# Mutations in a helical minibinder against a Bacillota acyl carrier protein

Target, an acyl carrier protein from Bacillota: MQTAYENEIKERVIEVVKRNSMFNAENVSESSNIRRDHGIDSIKMVELVVDLEDEFDIEVDSCSLSFENFSTVELIIRYVIGKAGNGGEA

Starting binder: SDEELERELRREKRRIIRKLRKLLVLRRRFRRQLAELEASAEGEGGGGPDHAAIRAFLIRSIANIEIVLARLSRELDEVLRELARVEERRRRRQ

Folding the sequences together gives this model.
């Protein structure tokens, strides 16, 4: 369900990705491949994960996270929505 | 075997990522402390020798963390390349 809440999460994720982008930050979108399109690989991807955890007050389990599952902004958005929705915490 | 190698590489990947996450959090804390120290020093006209020593410690600590992060990043890249090679080798054996 697309709601104002989910749109807010989308915009916040995009801003976190922009802050972590090595190039082409102004063109970050849901379809972006964060490594190919914005230079977010290796350590930069781990930095992105740390920033997302701080932004959304969530914990990303590195045992269950693969770089392929975190490869696009759309996948990141879905992950964050799932974690925030499952938490149910105010 | 390629299966055992893959398992070992995945363990190493997780180990490296855990270290990276801890250091990135520590670097963020030191960067925040440095920014707070420099904001305080503006109000007090430099802060004197104690501020200078603390500032130097924070700058050096951040620099040292970045050196370790660079090494761990290279190790992660190597592990990821090896994992890709194992997958390619298994695909070719089909």
């Amino acid at each position: 369900m697309q709601t104002a809440y989910e749109n807010e999460i989308k915009e916040r994720v995009i801003e976190v990705v922009k802050r972590n982008s090595m190039f082409n930050a102004e063109n970050v979108s849901e379809s972006s491949n964060i490594r190919r399109d914005h230079g977010i690989d290796s350590i930069k991807m781990v930095e992105l994960v740390v920033d997302l955890e701080d932004e959304f007050d969530i914990e990303v389990d590195s045992c269950s996270l693969s770089f392929e599952n975190f490869s696009t902004v759309e996948l990141i958005i879905r992950y964050v929505i799932g974690k925030a929705g499952n938490g149910g915490e105010a | 075997s390629d299966e055992e190698l893959e398992r070992e590489l995945r363990r190493e990947k997780r180990r490296i990522i855990r270290k990276l996450r801890k250091l990135l959090v520590l670097r963020r804390r030191f960067r925040r402390q440095l920014a707070e120290l420099e904001a305080s020093a503006e109000g007090e006209g430099g802060g004197g020798p104690d501020h200078a020593a603390i500032r130097a410690f924070l700058i050096r600590s951040i620099a040292n963390i970045e050196i370790v992060l660079a090494r761990l990043s290279r190790e992660l890249d190597e592990v990821l390349r090896e994992l890709a090679r194992v997958e390619e080798r298994r695909r070719r054996r089909q």

The target site combined helical residues, including hydrophobic Ile43, Val46 and Val50 and acidic Glu47, Asp51, Glu53 and Asp54, with a stretch running from Val60 to Phe67. The 94-residue binder faced it with two helices. All structures and binding outcomes were computed, not measured. Each trial mutated the reference, meaning the best design up to that point.

## Arg27→Asn

Per the model, Arg27→Asn probably lowered affinity. Arg27, in the binder's first helix, had formed a salt bridge with target Glu47, and the variant could not be placed reliably on the target. Asparagine, short and neutral, presumably could not replace that charge pair.

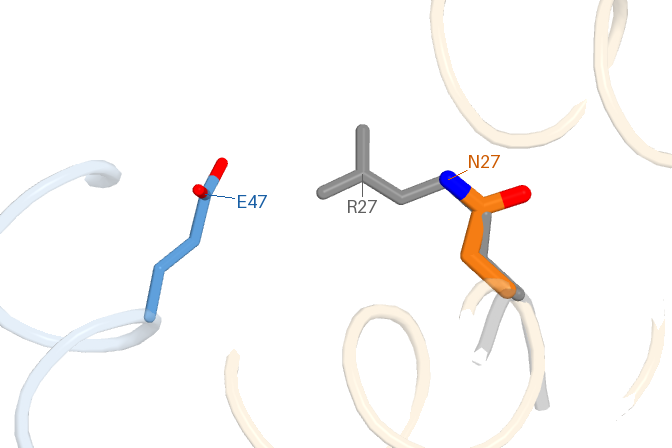
Arg27→Asn overlaid on the earlier pose near target Glu47, with the old side chain gray, the new one orange and target residues blue. Dashes in these pictures mark polar contacts in a single prediction; a bond that most other predictions lack is treated as absent in the text.

## Leu76→Ile

Leu76→Ile reduced predicted affinity. Leu76, in the second helix, had rested against target Ser42, whereas the variant's binding geometry was uncertain. Isoleucine is the same size but branches nearer the backbone, so shape may have mattered here.

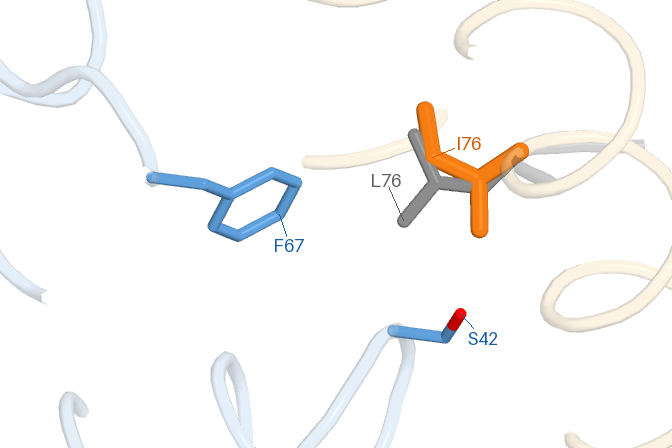
Leu76→Ile overlaid on the earlier pose, with target Ser42 and Phe67.

## Leu69→Ala

Against the reference, Leu69→Ala likely lost on predicted binding. Binder Leu69 had covered target Ile43 from the second helix, and no dependable arrangement emerged without it. Alanine was probably too short to keep that hydrophobic contact.

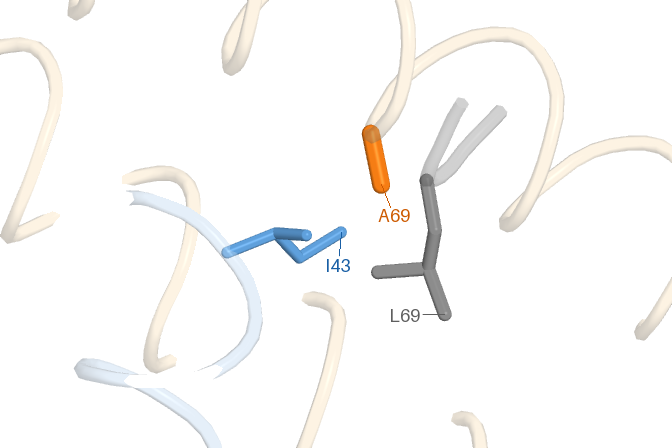
Leu69→Ala beside target Ile43.

## Lys13→Thr and Leu20→Ile

With Lys13→Thr and Leu20→Ile in its first helix, the binder was predicted to bind about as before. Lys13 had only grazed target Ser66, and threonine made no lasting contact. Ile20 met target Ile43 and Val46 as leucine had, apparently preserving the hydrophobic fit. The pair was not retained.

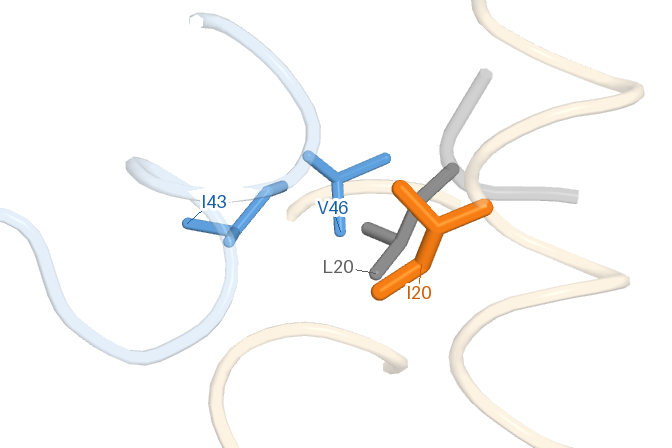
Leu20→Ile with target Ile43 and Val46.

## Ala70→Val

Ala70→Val would probably leave binding unchanged, according to the model. Neither residue at this second-helix position engaged the target consistently. Binder Arg28 gained a salt bridge with target Asp54, without evident benefit, and Ala70 stayed.

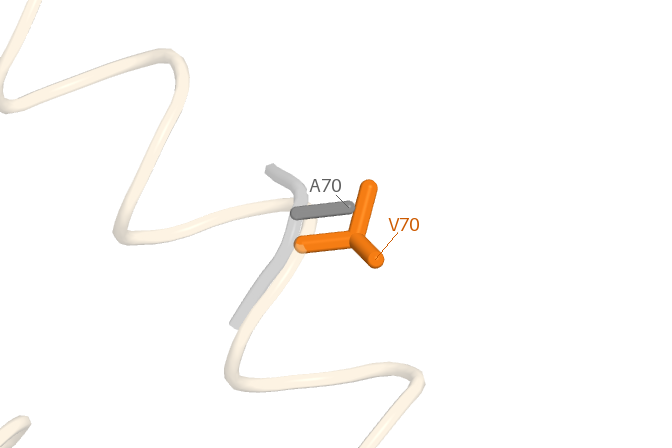
Ala70→Val, with no target residue close enough to draw.

## Arg21→Lys

Per the model, Arg21→Lys probably boosted affinity, and the variant became the reference. Like arginine, this first-helix lysine lay against target Val50, formed a salt bridge with Glu53 and hydrogen-bonded to the Val60 backbone. Binder Arg28 lost its contact with Val50. These contacts did not explain the gain.

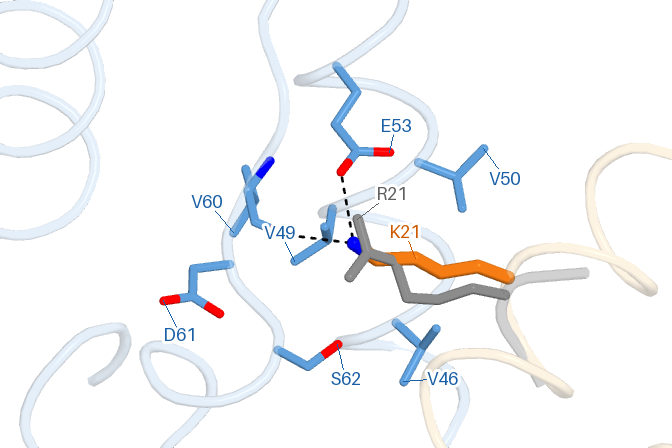
Arg21→Lys among target residues including Val50, Glu53 and Val60.

## Arg14→Val

Arg14→Val raised predicted affinity and was carried forward. Both side chains met target Ser62 and Cys63 from the first helix, while binder Val25 and Arg28 gained contact with target Val50. A compact nonpolar residue may have suited those small, uncharged partners better and let the helix settle.

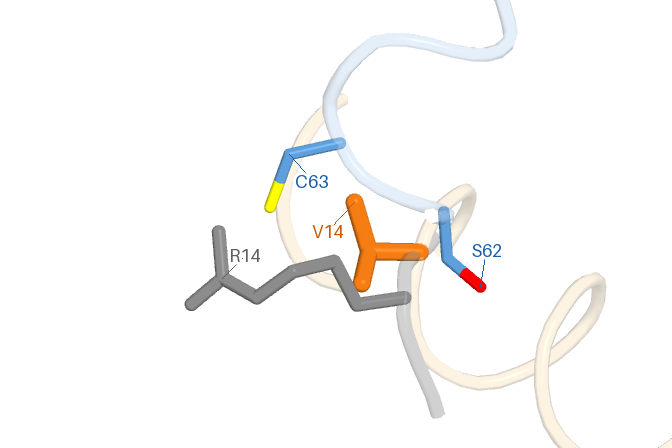
Arg14→Val with target Ser62 and Cys63.

## Lys21→Ala and Leu24→Val

Against the reference, Lys21→Ala with Leu24→Val likely lost on predicted binding. Ala21 gave up the salt bridge to target Glu53 and the hydrogen bond to the Val60 backbone, merely brushing Val46 and Val50. One helical turn along, Val24 kept target Glu47 and Val50 but no longer reached Val46. Either shortened side chain could have been responsible.

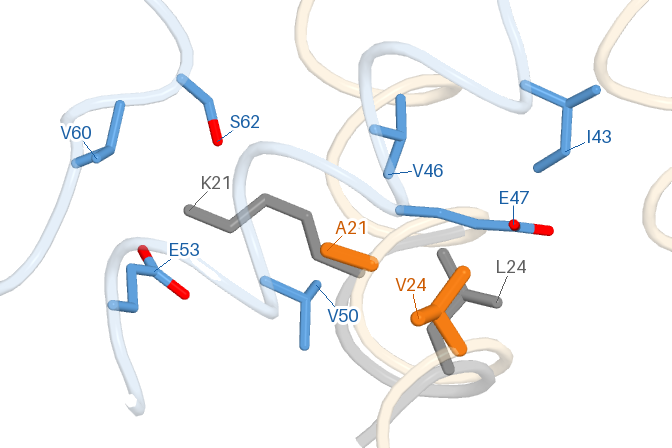
Lys21→Ala and Leu24→Val facing target residues including Val46, Glu47, Val50, Glu53 and Val60.

## Arg18→Asp and Leu24→Phe

With Arg18→Asp and Leu24→Phe in its first helix, the binder was predicted to bind more tightly, and both were kept. Asp18 hydrogen-bonded to target Ser62, which arginine had scarcely reached. Phe24 covered target Val46, Glu47 and Val50 as leucine had, but with a broader nonpolar face. Binder Arg32 gained a salt bridge with target Asp54, while binder Leu76 and Asp77 lost contact with Ser42. Neither mutation was tested alone, so the credit could not be assigned.

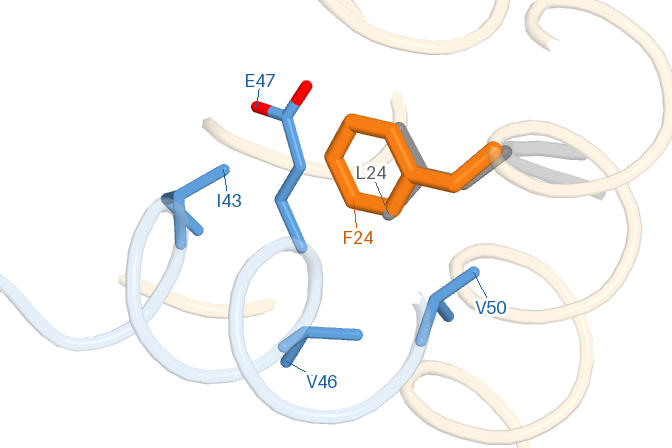
Leu24→Phe with target Ile43, Val46, Glu47 and Val50.

## Gly46→Pro

Gly46→Pro would be expected to leave binding much the same. This binder loop position had no persistent target contact with either residue. Binder Arg28 lost a hydrogen bond to the backbone of target Val50 at no apparent cost. Glycine was retained.

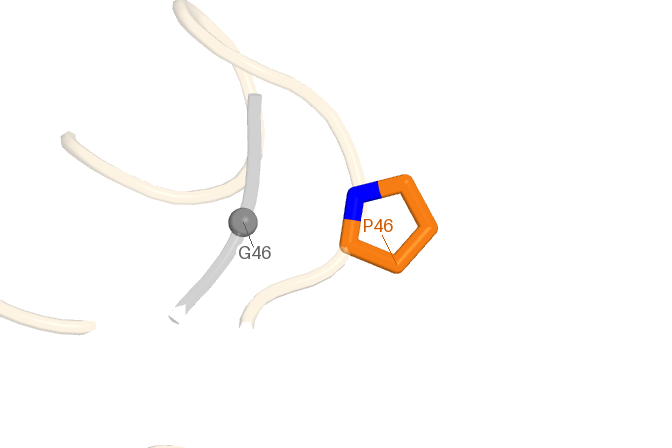
Gly46→Pro, with no target residue near enough to show.

## Ile16→Val

Per the model, Ile16→Val probably did not alter affinity, and the reference stood. Although in the first helix, neither side chain held a contact with the target, which likely made the trimming harmless.

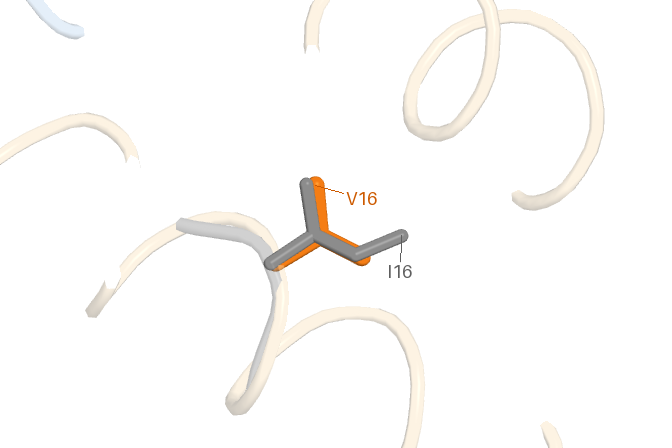
Ile16→Val, with no target residue within drawing range.

## Lys21→Arg

The reversion Lys21→Arg lowered predicted affinity. Arginine kept lysine's contacts with target Val50, Glu53 and Val60, and added contact with Val46 and a hydrogen bond to Ser62. However, binder Leu20 lost target Val46, and binder Arg28 lost its bond to the Val50 backbone. The bulkier head group may have disturbed neighboring contacts. Lysine had now been favored in both directions, and it stayed.

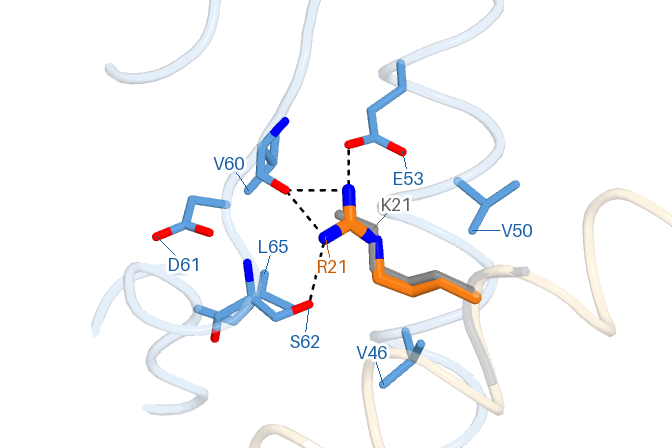
Lys21→Arg with target residues including Val46, Val50, Glu53, Val60 and Ser62.

## Arg28→Phe

Against the reference, Arg28→Phe likely tied on predicted binding. From the first helix, Arg28 had formed salt bridges with target Asp51 and Asp54, leaned on Asp54 and hydrogen-bonded to the Val50 backbone. Phenylalanine made no stable contact, and the binder sat differently, so the tie did not show that those interactions were dispensable in the original pose. Arginine was kept.

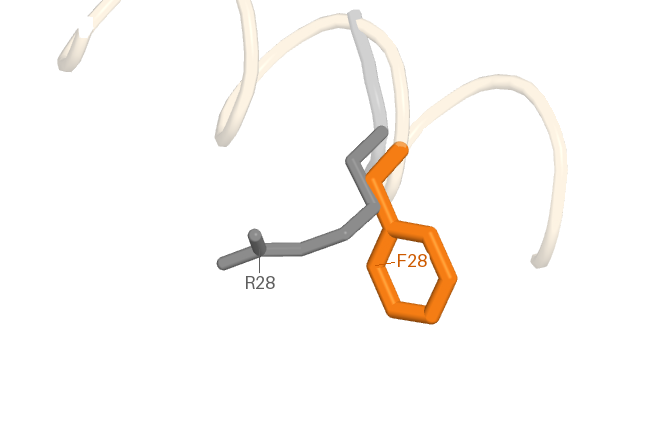
Arg28→Phe, with the old binder overlaid on the new pose and no target residue close enough to draw.

## Arg29→Lys

With Arg29→Lys, the binder was predicted to bind as before. The exchange preserved the charge at a first-helix position where neither residue regularly touched the target. It was not adopted.

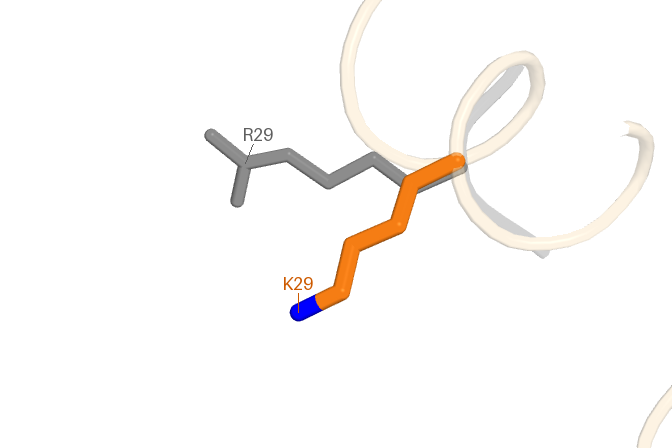
Arg29→Lys, with no target residue near enough to appear.

## Arg28→Lys

Arg28→Lys would probably leave modelled binding about the same. Lysine kept the salt bridges to target Asp51 and Asp54, but not the close packing with Asp54 or the bond to the Val50 backbone. Binder Arg32 also lost its bridge to Asp54. Either positive residue appeared adequate in this pose, and the reference stood.

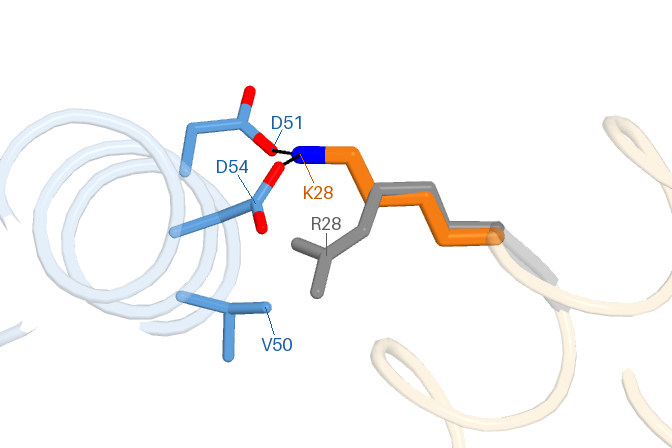
Arg28→Lys with target Val50, Asp51 and Asp54.

## Ser73→Gly

Per the model, Ser73→Gly probably boosted affinity, and the variant became the reference. Ser73, in the second helix, had pressed against target Ile43, which glycine only skimmed. Binder Leu20 and Phe24 gained contact with Ile43, and binder Lys13 hydrogen-bonded to the backbone of target Leu65. Glycine usually destabilizes helices, but removing a polar side chain here may have opened Ile43 to better hydrophobic partners.

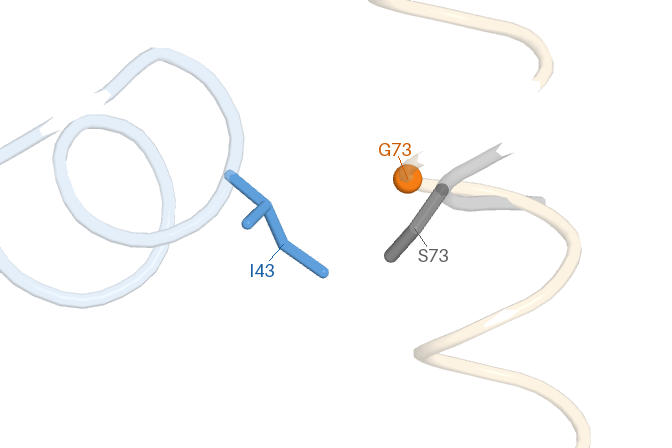
Ser73→Gly beside target Ile43.

## Ile67→Pro

Ile67→Pro kept predicted affinity roughly unchanged and was not carried forward. Neither residue at this second-helix position maintained contact with the target. Proline tends to kink helices, so the tie was no assurance of folding stability.

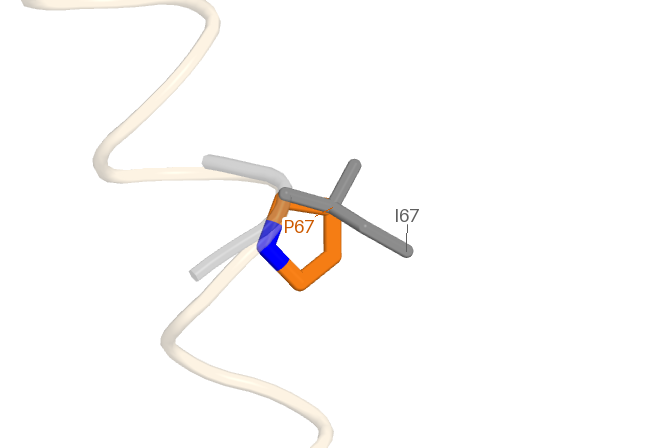
Ile67→Pro, with no target residue close enough to show.

## Final design and preferences of the target

The best design carried Arg14→Val, Arg18→Asp, Arg21→Lys, Leu24→Phe and Ser73→Gly. Its predicted binding far exceeded that of the starting binder, and its interface was modelled with confidence.

Final binder: SDEELERELRREKVRIIDKLKKLFVLRRRFRRQLAELEASAEGEGGGGPDHAAIRAFLIRSIANIEIVLARLGRELDEVLRELARVEERRRRRQ

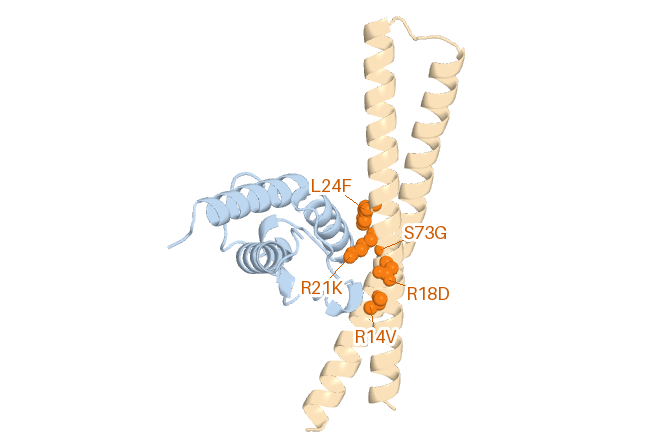
The final complex, with the target pale blue, the binder pale orange and side chains that differ from the start as orange spheres.

The predictions favored hydrophobic cover for target Ile43, Val46 and Val50, supplied chiefly by binder Leu20 and Phe24, with room left by Gly73. Binder Ile17 added contacts with target Val46, Ser62 and Leu65. Near target Ser62 and Cys63, compact Val14 was preferred to arginine, and Asp18, adopted together with Phe24, provided a hydrogen bond.

The target's acidic residues were matched by positive side chains: binder Lys21 at Glu53, Arg27 at Glu47, Arg28 or lysine at Asp51 and Asp54, and Arg32 at Asp54. Position 21 also bonded to the target's Val60 backbone and favored lysine over arginine. On the second helix, leucine was preferred at 69 and 76. In the final model, binder Leu76 and Asp77 again met target Ser42, and Leu80 lay against Phe67.

The predictions argued against asparagine at binder position 27, alanine at 69, isoleucine at 76, and shortening 21 and 24 together. Mutations at positions without target contact (16, 29, 46, 67 and 70) offered no predicted gain.